User: The target is an EthD domain-containing protein, and the binder is a nanobody.

Target: MIKLIIAIKRKSNFTQEEFREYLSTTHAKLVRECPASQKFVRKYVQSYTLPIGIDGRQLDTSSQGFDAASELWFDTTEDMRSFFFNPDYLANVRPDESKFSDMEHCVFFVTEERQII

Starting design: EVQLLESGGGEVQPGGSLRLSCAASGFAVNTHILSWYRQAPGKQREWVSVILTDGDTAYAESVKGRFTISRDNAKNTLYLQMSSLRAEDTAVYYCTSEEISPGLVVAIPEYWGQGTLVTVKP

Backbone model:
Amino acid sequence: MIKLIIAIKRKSNFTQEEFREYLSTTHAKLVRECPASQKFVRKYVQSYTLPIGIDGRQLDTSSQGFDAASELWFDTTEDMRSFFFNPDYLANVRPDESKFSDMEHCVFFVTEERQII
Amino acid sequence: EVQLLESGGGEVQPGGSLRLSCAASGFAVNTHILSWYRQAPGKQREWVSVILTDGDTAYAESVKGRFTISRDNAKNTLYLQMSSLRAEDTAVYYCTSEEISPGLVVAIPEYWGQGTLVTVKP
Repeated sequence: MIKLIIAIKRKSNFTQEEFREYLSTTHAKLVRECPASQKFVRKYVQSYTLPIGIDGRQLDTSSQGFDAASELWFDTTEDMRSFFFNPDYLANVRPDESKFSDMEHCVFFVTEERQII
Repeated sequence: EVQLLESGGGEVQPGGSLRLSCAASGFAVNTHILSWYRQAPGKQREWVSVILTDGDTAYAESVKGRFTISRDNAKNTLYLQMSSLRAEDTAVYYCTSEEISPGLVVAIPEYWGQGTLVTVKP
């Protein structure tokens, strides 16, 4: 089981509220309806940045961090490759990503989880 | 610096053929994921085809069987061979590249050419 983590910076013409609405409704629907998602994606979670520091205090809502993290679980690295380069994903989901995300400032990395607690 | 330059667009009759080229500089074409996209007037950009670093290919359903993506490592060039062209294939065609980086925290770079116009007469 592997997990892809994608830290997302919203496109500058989106407010935080517009970005959250778009990612969680419009874009999420494209992912759910993509046949490749049903075949290869085991779990998909979107986590939205809160303006709260690790001490529990309210932070300035300036746009200096990432706006969300998307996490996708796959059984194998080959399944991850099959998903992201599937014709259905490339035709219907991939093109939508540039509409809401600042692609140049997004980062991603492939991980293996170790449960500590 | 990564640069991509498309060429080979033009005007063609329905059923005709064209070959688009994308000359790359700043990287070797076999080290990047290379794609073709197109944008018809007044429409959203759509994905057409991809070739992976190991040579695997995929195509949008609308072009499957009519278009062939390929690359020439010696000329550092990506190609799109288009045949059986239809009016709905009229668009500006763009090539793109994405670097596969071994880094742990890497932005997903996406580089684009300027585009080449393909017009299929009605």

How does this design sit on the target?

Model: All structures and binding effects here come from computation, with nothing measured at the bench. Residues are numbered sequentially along each chain, not by an antibody scheme.

On a helical stretch of the target, F85 meets the binder's I33 in CDR1 and L52 in CDR2, while P87, L90 and A91 lie against the binder's framework residue W47. The binder's D54 and D56 in CDR2 form salt bridges with target R81, and E98 in CDR3 forms one with target R94. Further along CDR3, V105 rests on V107 in a target strand, and V106 shares a backbone hydrogen bond with target F108.

User: What does I33L do?

Model: I33 lies against the ring of target F85. With leucine, predicted binding is weaker, and the starting design remains the incumbent, the best so far. This candidate has no reliable pose. Since the two side chains are the same size, the position of the branch probably matters.

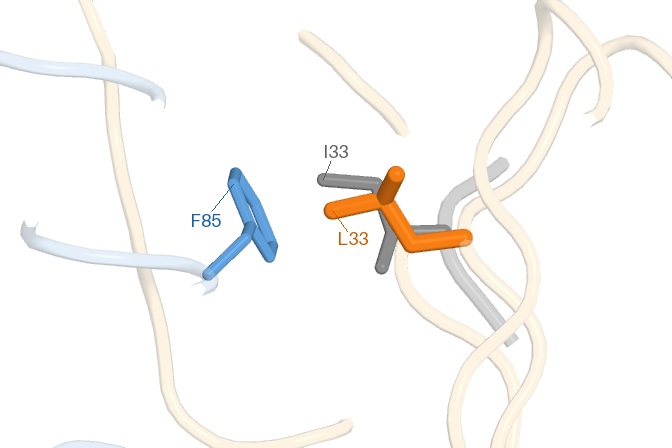
I33L beside target F85, with the old side chain in gray, the new one in orange and target residues in blue. Throughout, dashed lines are the polar contacts of just the one model drawn; a bond that most other predictions lack is treated as absent in the text.

User: And I33M, at the same contact with target F85?

Model: Predicted binding is reduced again, and the binder cannot be placed with confidence. Both replacements are hydrophobic, which suggests that the site favors isoleucine's particular shape, branched close to the backbone.

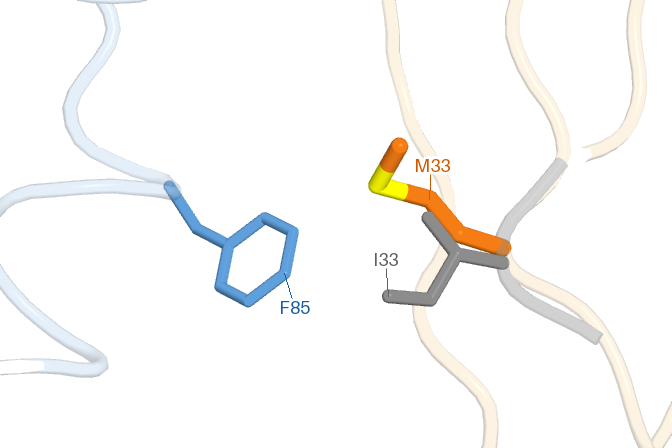
I33M beside target F85.

User: What about D54W?

Model: D54 pairs with target R81. Tryptophan gives weaker predicted binding, with no trustworthy pose. Either the lost negative charge or the added bulk could be responsible.

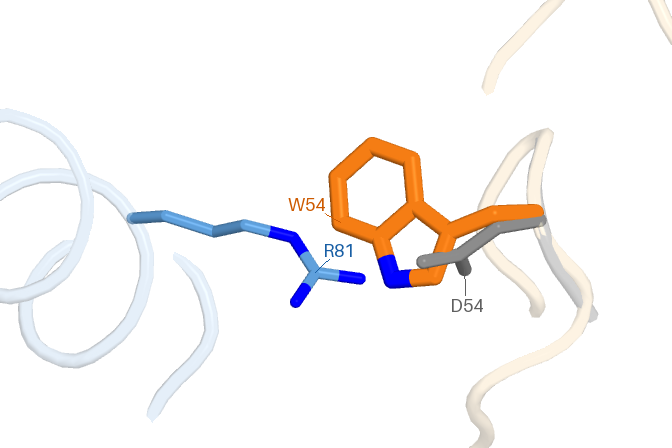
D54W laid onto the earlier design's pose, with target R81.

User: How does V105I fare?

Model: V105 rests on target V107. Predicted binding is essentially unchanged, so valine stays. Isoleucine only grazes target V107 and F108, and its extra carbon seems to find nothing useful to fill.

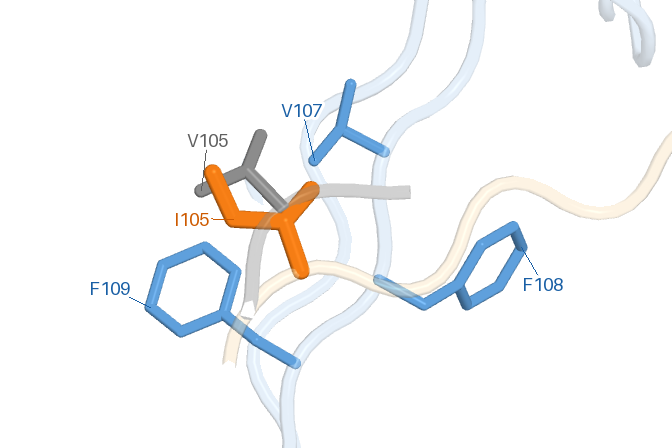
V105I with target V107, F108 and F109.

User: What happens with D56W?

Model: D56 is the other acid paired with target R81. This replacement reduces predicted binding and leaves the pose uncertain. An aromatic ring can stack against arginine, but here it apparently cannot stand in for a carboxylate.

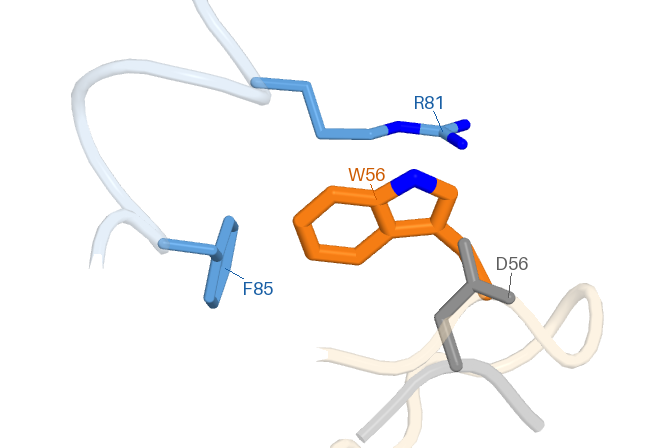
D56W with target R81 and F85.

User: And V106L?

Model: V106 hydrogen-bonds to target F108, backbone to backbone. Predicted binding stays about level, and the incumbent holds. Leucine makes only glancing contact with target C106, V107 and F108, so its larger side chain seems to add little packing.

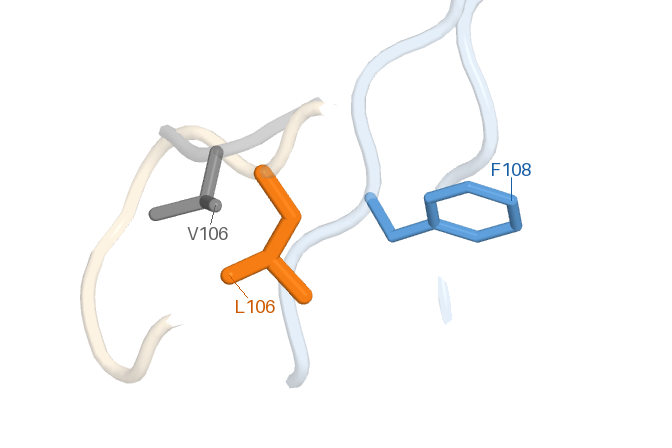
V106L beside target F108.

User: What does E98A do?

Model: E98 forms a salt bridge with target R94. Predicted binding is weaker with alanine, and no dependable pose emerges. A methyl group has neither the reach nor the charge to hold the arginine, which is the likely cost.

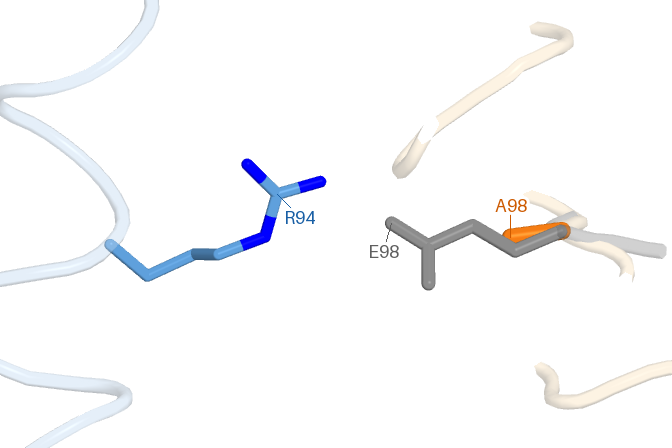
E98A beside target R94.

User: What about D56K?

Model: This reverses the charge of an aspartate paired with target R81. Predicted binding is reduced, and the binder's placement becomes unclear. Lysine may repel the arginine, though the simplest reading of both replacements at this position is that the acid is missed.

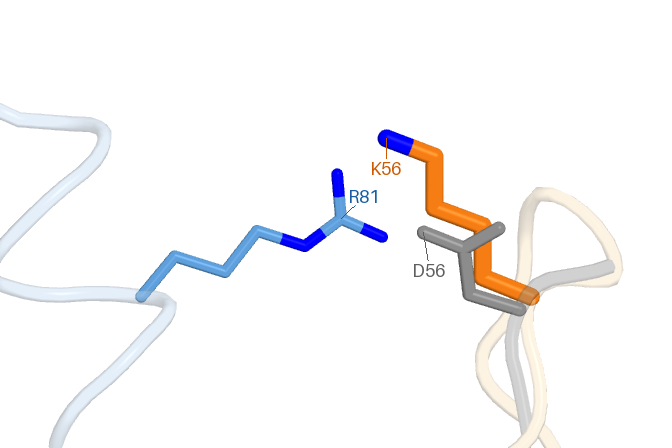
D56K beside target R81.

User: And D54T?

Model: Threonine is close in size to D54, which bridges to target R81. The candidate shows weaker predicted binding and has no settled pose. With both a small polar residue and a large aromatic one falling short, lost charge is a better explanation than crowding alone.

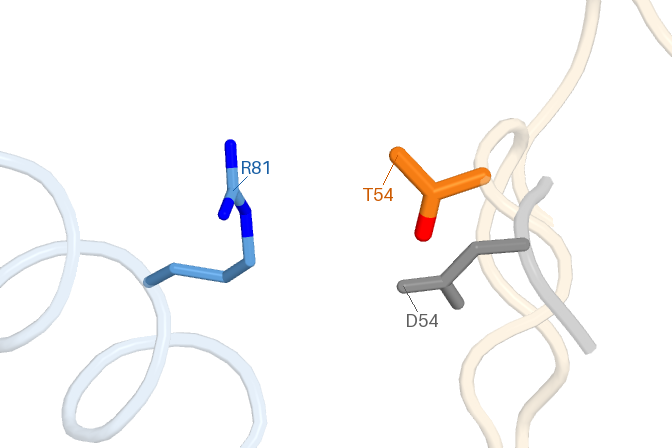
D54T beside target R81.

User: How does Y59W compare?

Model: Y59, in CDR2, just brushes target P87. Predicted binding is much the same, so the starting design is still the incumbent. Tryptophan touches the proline just as lightly, suggesting that this side chain lies outside the main contact area.

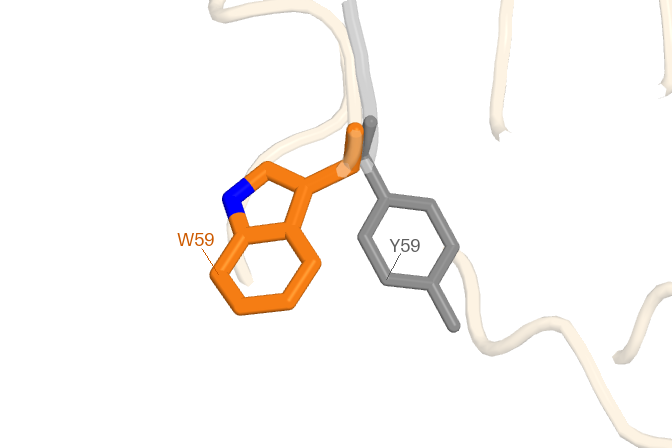
Y59W, with no target residue close enough to be drawn.

User: What about its neighbor, A58Q?

Model: A58 makes faint contact with target F85 and P87. Predicted binding is stronger with glutamine, and this candidate becomes the incumbent. Q58 sits against target P87, probably because the longer side chain spans a gap that alanine leaves open.

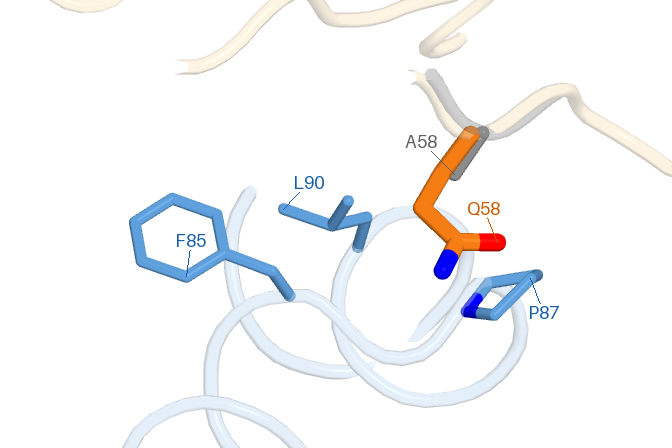
A58Q with target F85, P87 and L90.

User: With Q58 in place, what does E98T do?

Model: E98 still pairs with target R94 in the incumbent. Threonine reduces predicted binding, so glutamate stays. T98 keeps no consistent contact with the target. Together with the alanine result, this points to a need for glutamate's charge, its length or both.

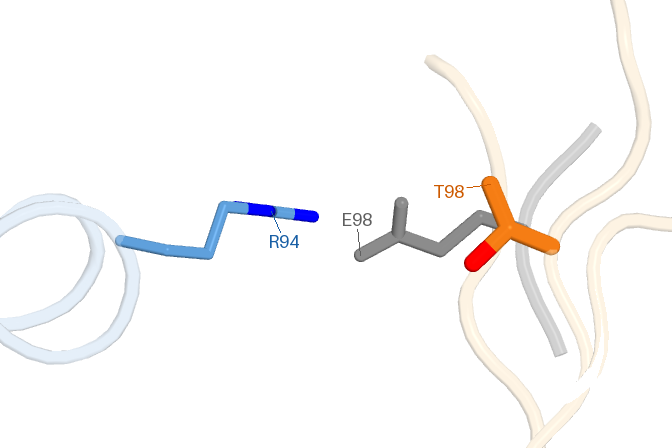
E98T beside target R94.

User: And L52I?

Model: L52 leans on target F85. Predicted binding is about unchanged, and leucine is retained. Isoleucine keeps that contact, while the binder's Q58 gains a hydrogen bond to the backbone of target F85 and packing against target L90. The site appears to accept either isomer, and the contacts do not explain why those additions bring no benefit.

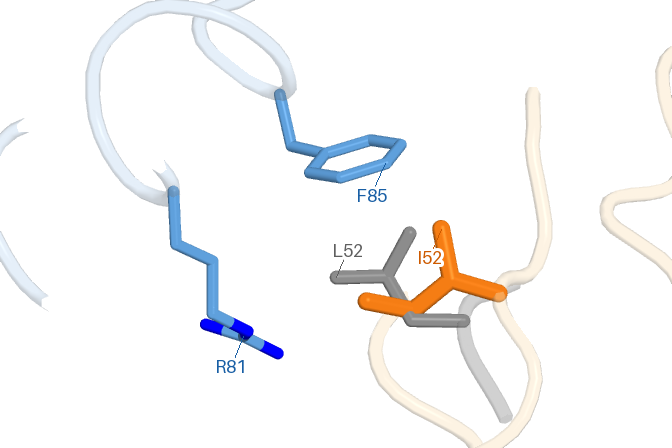
L52I with target R81 and F85.

User: What happens with Y59F?

Model: Y59 only skims target P87. Removing its hydroxyl leaves predicted binding about where it is, and the incumbent stands. Phenylalanine makes the same marginal contact, so the choice among these aromatic residues seems to matter little.

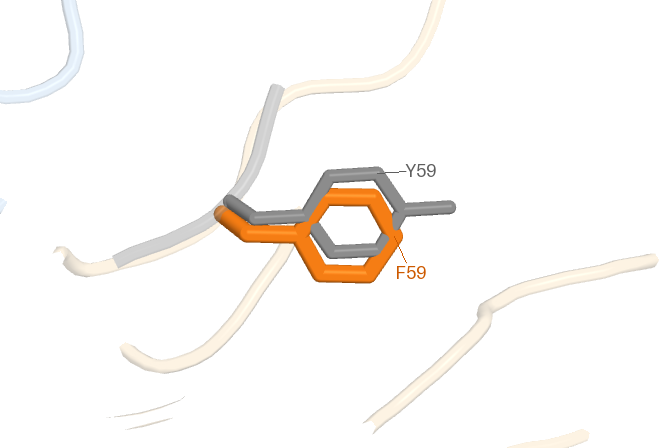
Y59F, with no target residue near enough to be drawn.

User: How about V106A?

Model: In this incumbent, V106 has only a light contact with target C106. Predicted binding is effectively unchanged, so alanine is not carried forward. It grazes target C106, V107 and F108. Valine's side chain is probably contributing little, since trimming it has no clear cost.

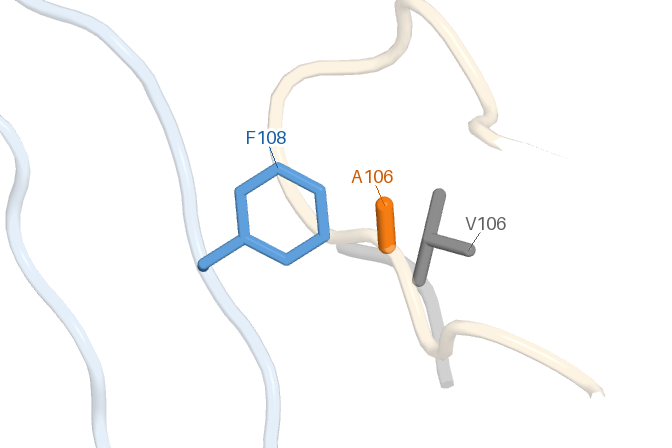
V106A beside target F108.

User: What does P109K do?

Model: P109, in CDR3, has no lasting contact with the target. Predicted binding is improved, making A58Q/P109K the incumbent. K109 lies against target E104. Nearby, binder V105 settles onto target V107, and binder V106 both regains its backbone hydrogen bond with target F108 and packs against that residue.

A positive side chain suits an acidic neighbor, and removing proline may also free the loop to line up with the target strand. This one replacement cannot separate the two effects.

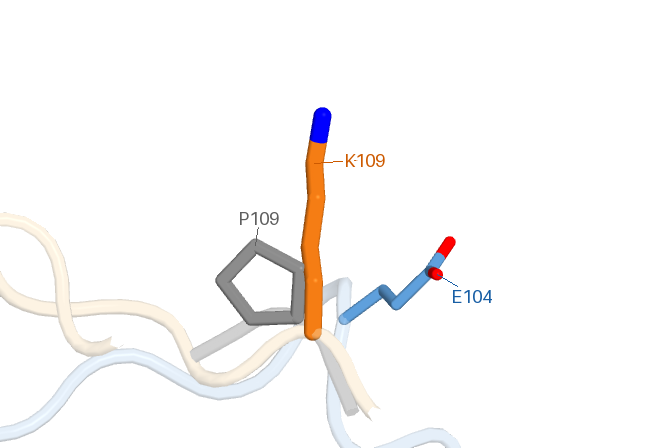
P109K beside target E104.

User: And V106Q on that background?

Model: V106 now holds target F108 through both the backbone hydrogen bond and packing. With glutamine, predicted binding is much stronger, and A58Q/V106Q/P109K takes over as the incumbent. Q106 makes the same kinds of contact, so these alone do not explain so large a gain. A longer, flexible side chain may fit better along the target strand.

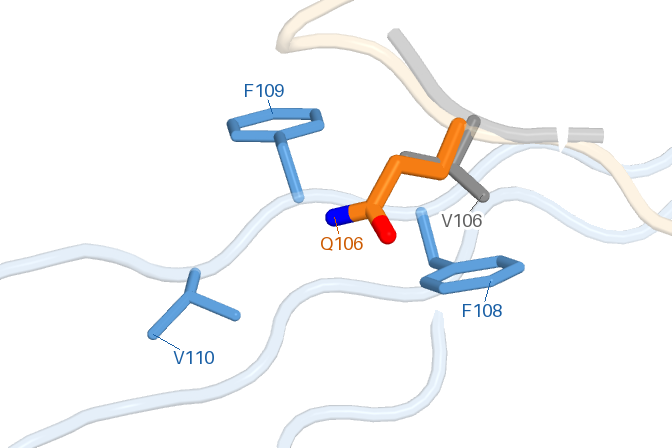
V106Q with target F108, F109 and V110.

User: What about L52W?

Model: L52 shares target F85 with the binder's I33. Tryptophan makes predicted binding weaker, and the incumbent is kept. W52 still meets F85, and binder Q58 gains packing against target F85 and L90, but I33 loses its contact with F85. The large ring plausibly displaces I33, a position already sensitive to replacement.

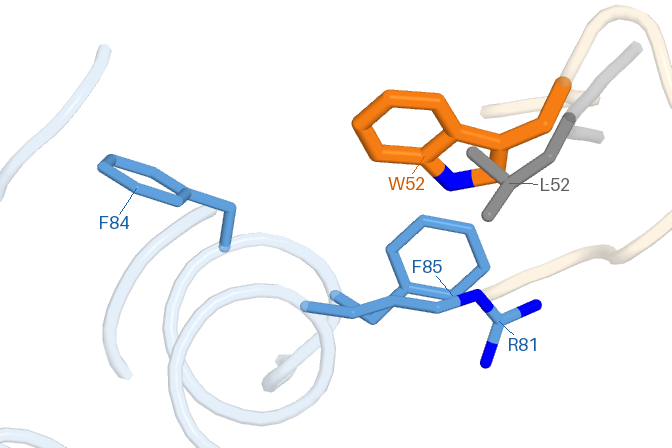
L52W with target R81, F84 and F85.

User: How does Q106M fare?

Model: Q106 rests against target F108 and hydrogen-bonds to it through the backbone. Predicted binding is roughly unchanged, so glutamine stays. Methionine preserves both contacts, which suggests that length and flexibility matter more than the amide. The shorter leucine and alanine bring no gain over valine, although those comparisons lack K109 and are not strictly equivalent.

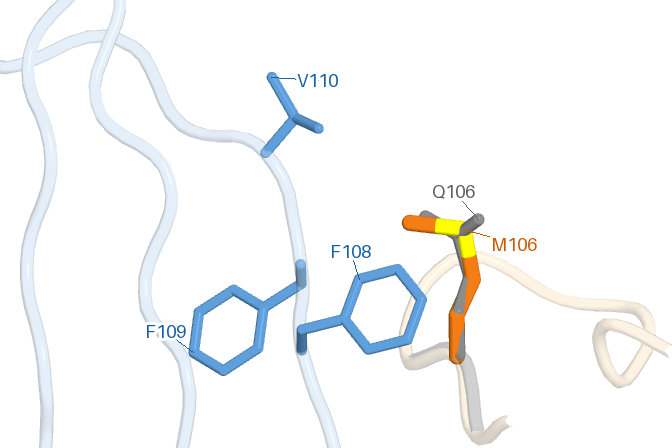
Q106M with target F108, F109 and V110.

User: Which design is best overall?

Model: It is A58Q/V106Q/P109K, with far stronger predicted binding than the starting design.

Its sequence: EVQLLESGGGEVQPGGSLRLSCAASGFAVNTHILSWYRQAPGKQREWVSVILTDGDTQYAESVKGRFTISRDNAKNTLYLQMSSLRAEDTAVYYCTSEEISPGLVQAIKEYWGQGTLVTVKP

Its interface is confidently predicted and retains the starting salt bridges, packing and backbone hydrogen bond. In addition, binder Q58 lies against target P87, and binder Q106 and I108 both meet target F108. Binder K109 has packing and a salt bridge with target E104, while binder E110 joins E98 in pairing with target R94.

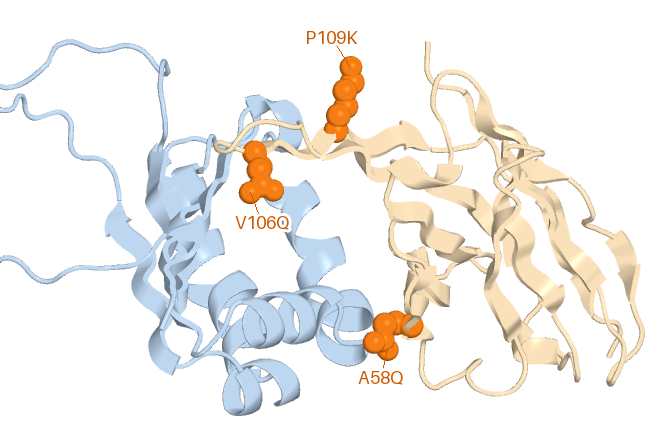
The whole final complex, with the target in pale blue, the binder in pale orange and the side chains of A58Q/V106Q/P109K as orange spheres.

User: What does this target want from a binder?

Model: On the target's helical stretch, the predictions favor well-fitted hydrophobic packing flanked by acids. Target F85 is best served by isoleucine at binder position 33 and leucine or isoleucine at 52. Around target P87, glutamine at binder position 58 is preferred to alanine, and binder W47 covers the same patch, though no candidate tests it. Binder D54 and D56 answer target R81, and binder E98 answers target R94.

Along the target strand, they favor a CDR3 that hydrogen-bonds to the backbone of target F108, with a long, flexible glutamine or methionine at binder position 106 and lysine at 109 facing target E104.

They disfavor removing or reversing the binder's charges at 54, 56 and 98, putting leucine or methionine at 33, and placing a ring as large as tryptophan at 52. Exchanging aromatics at 59 or using isoleucine at 105 makes little difference to predicted binding.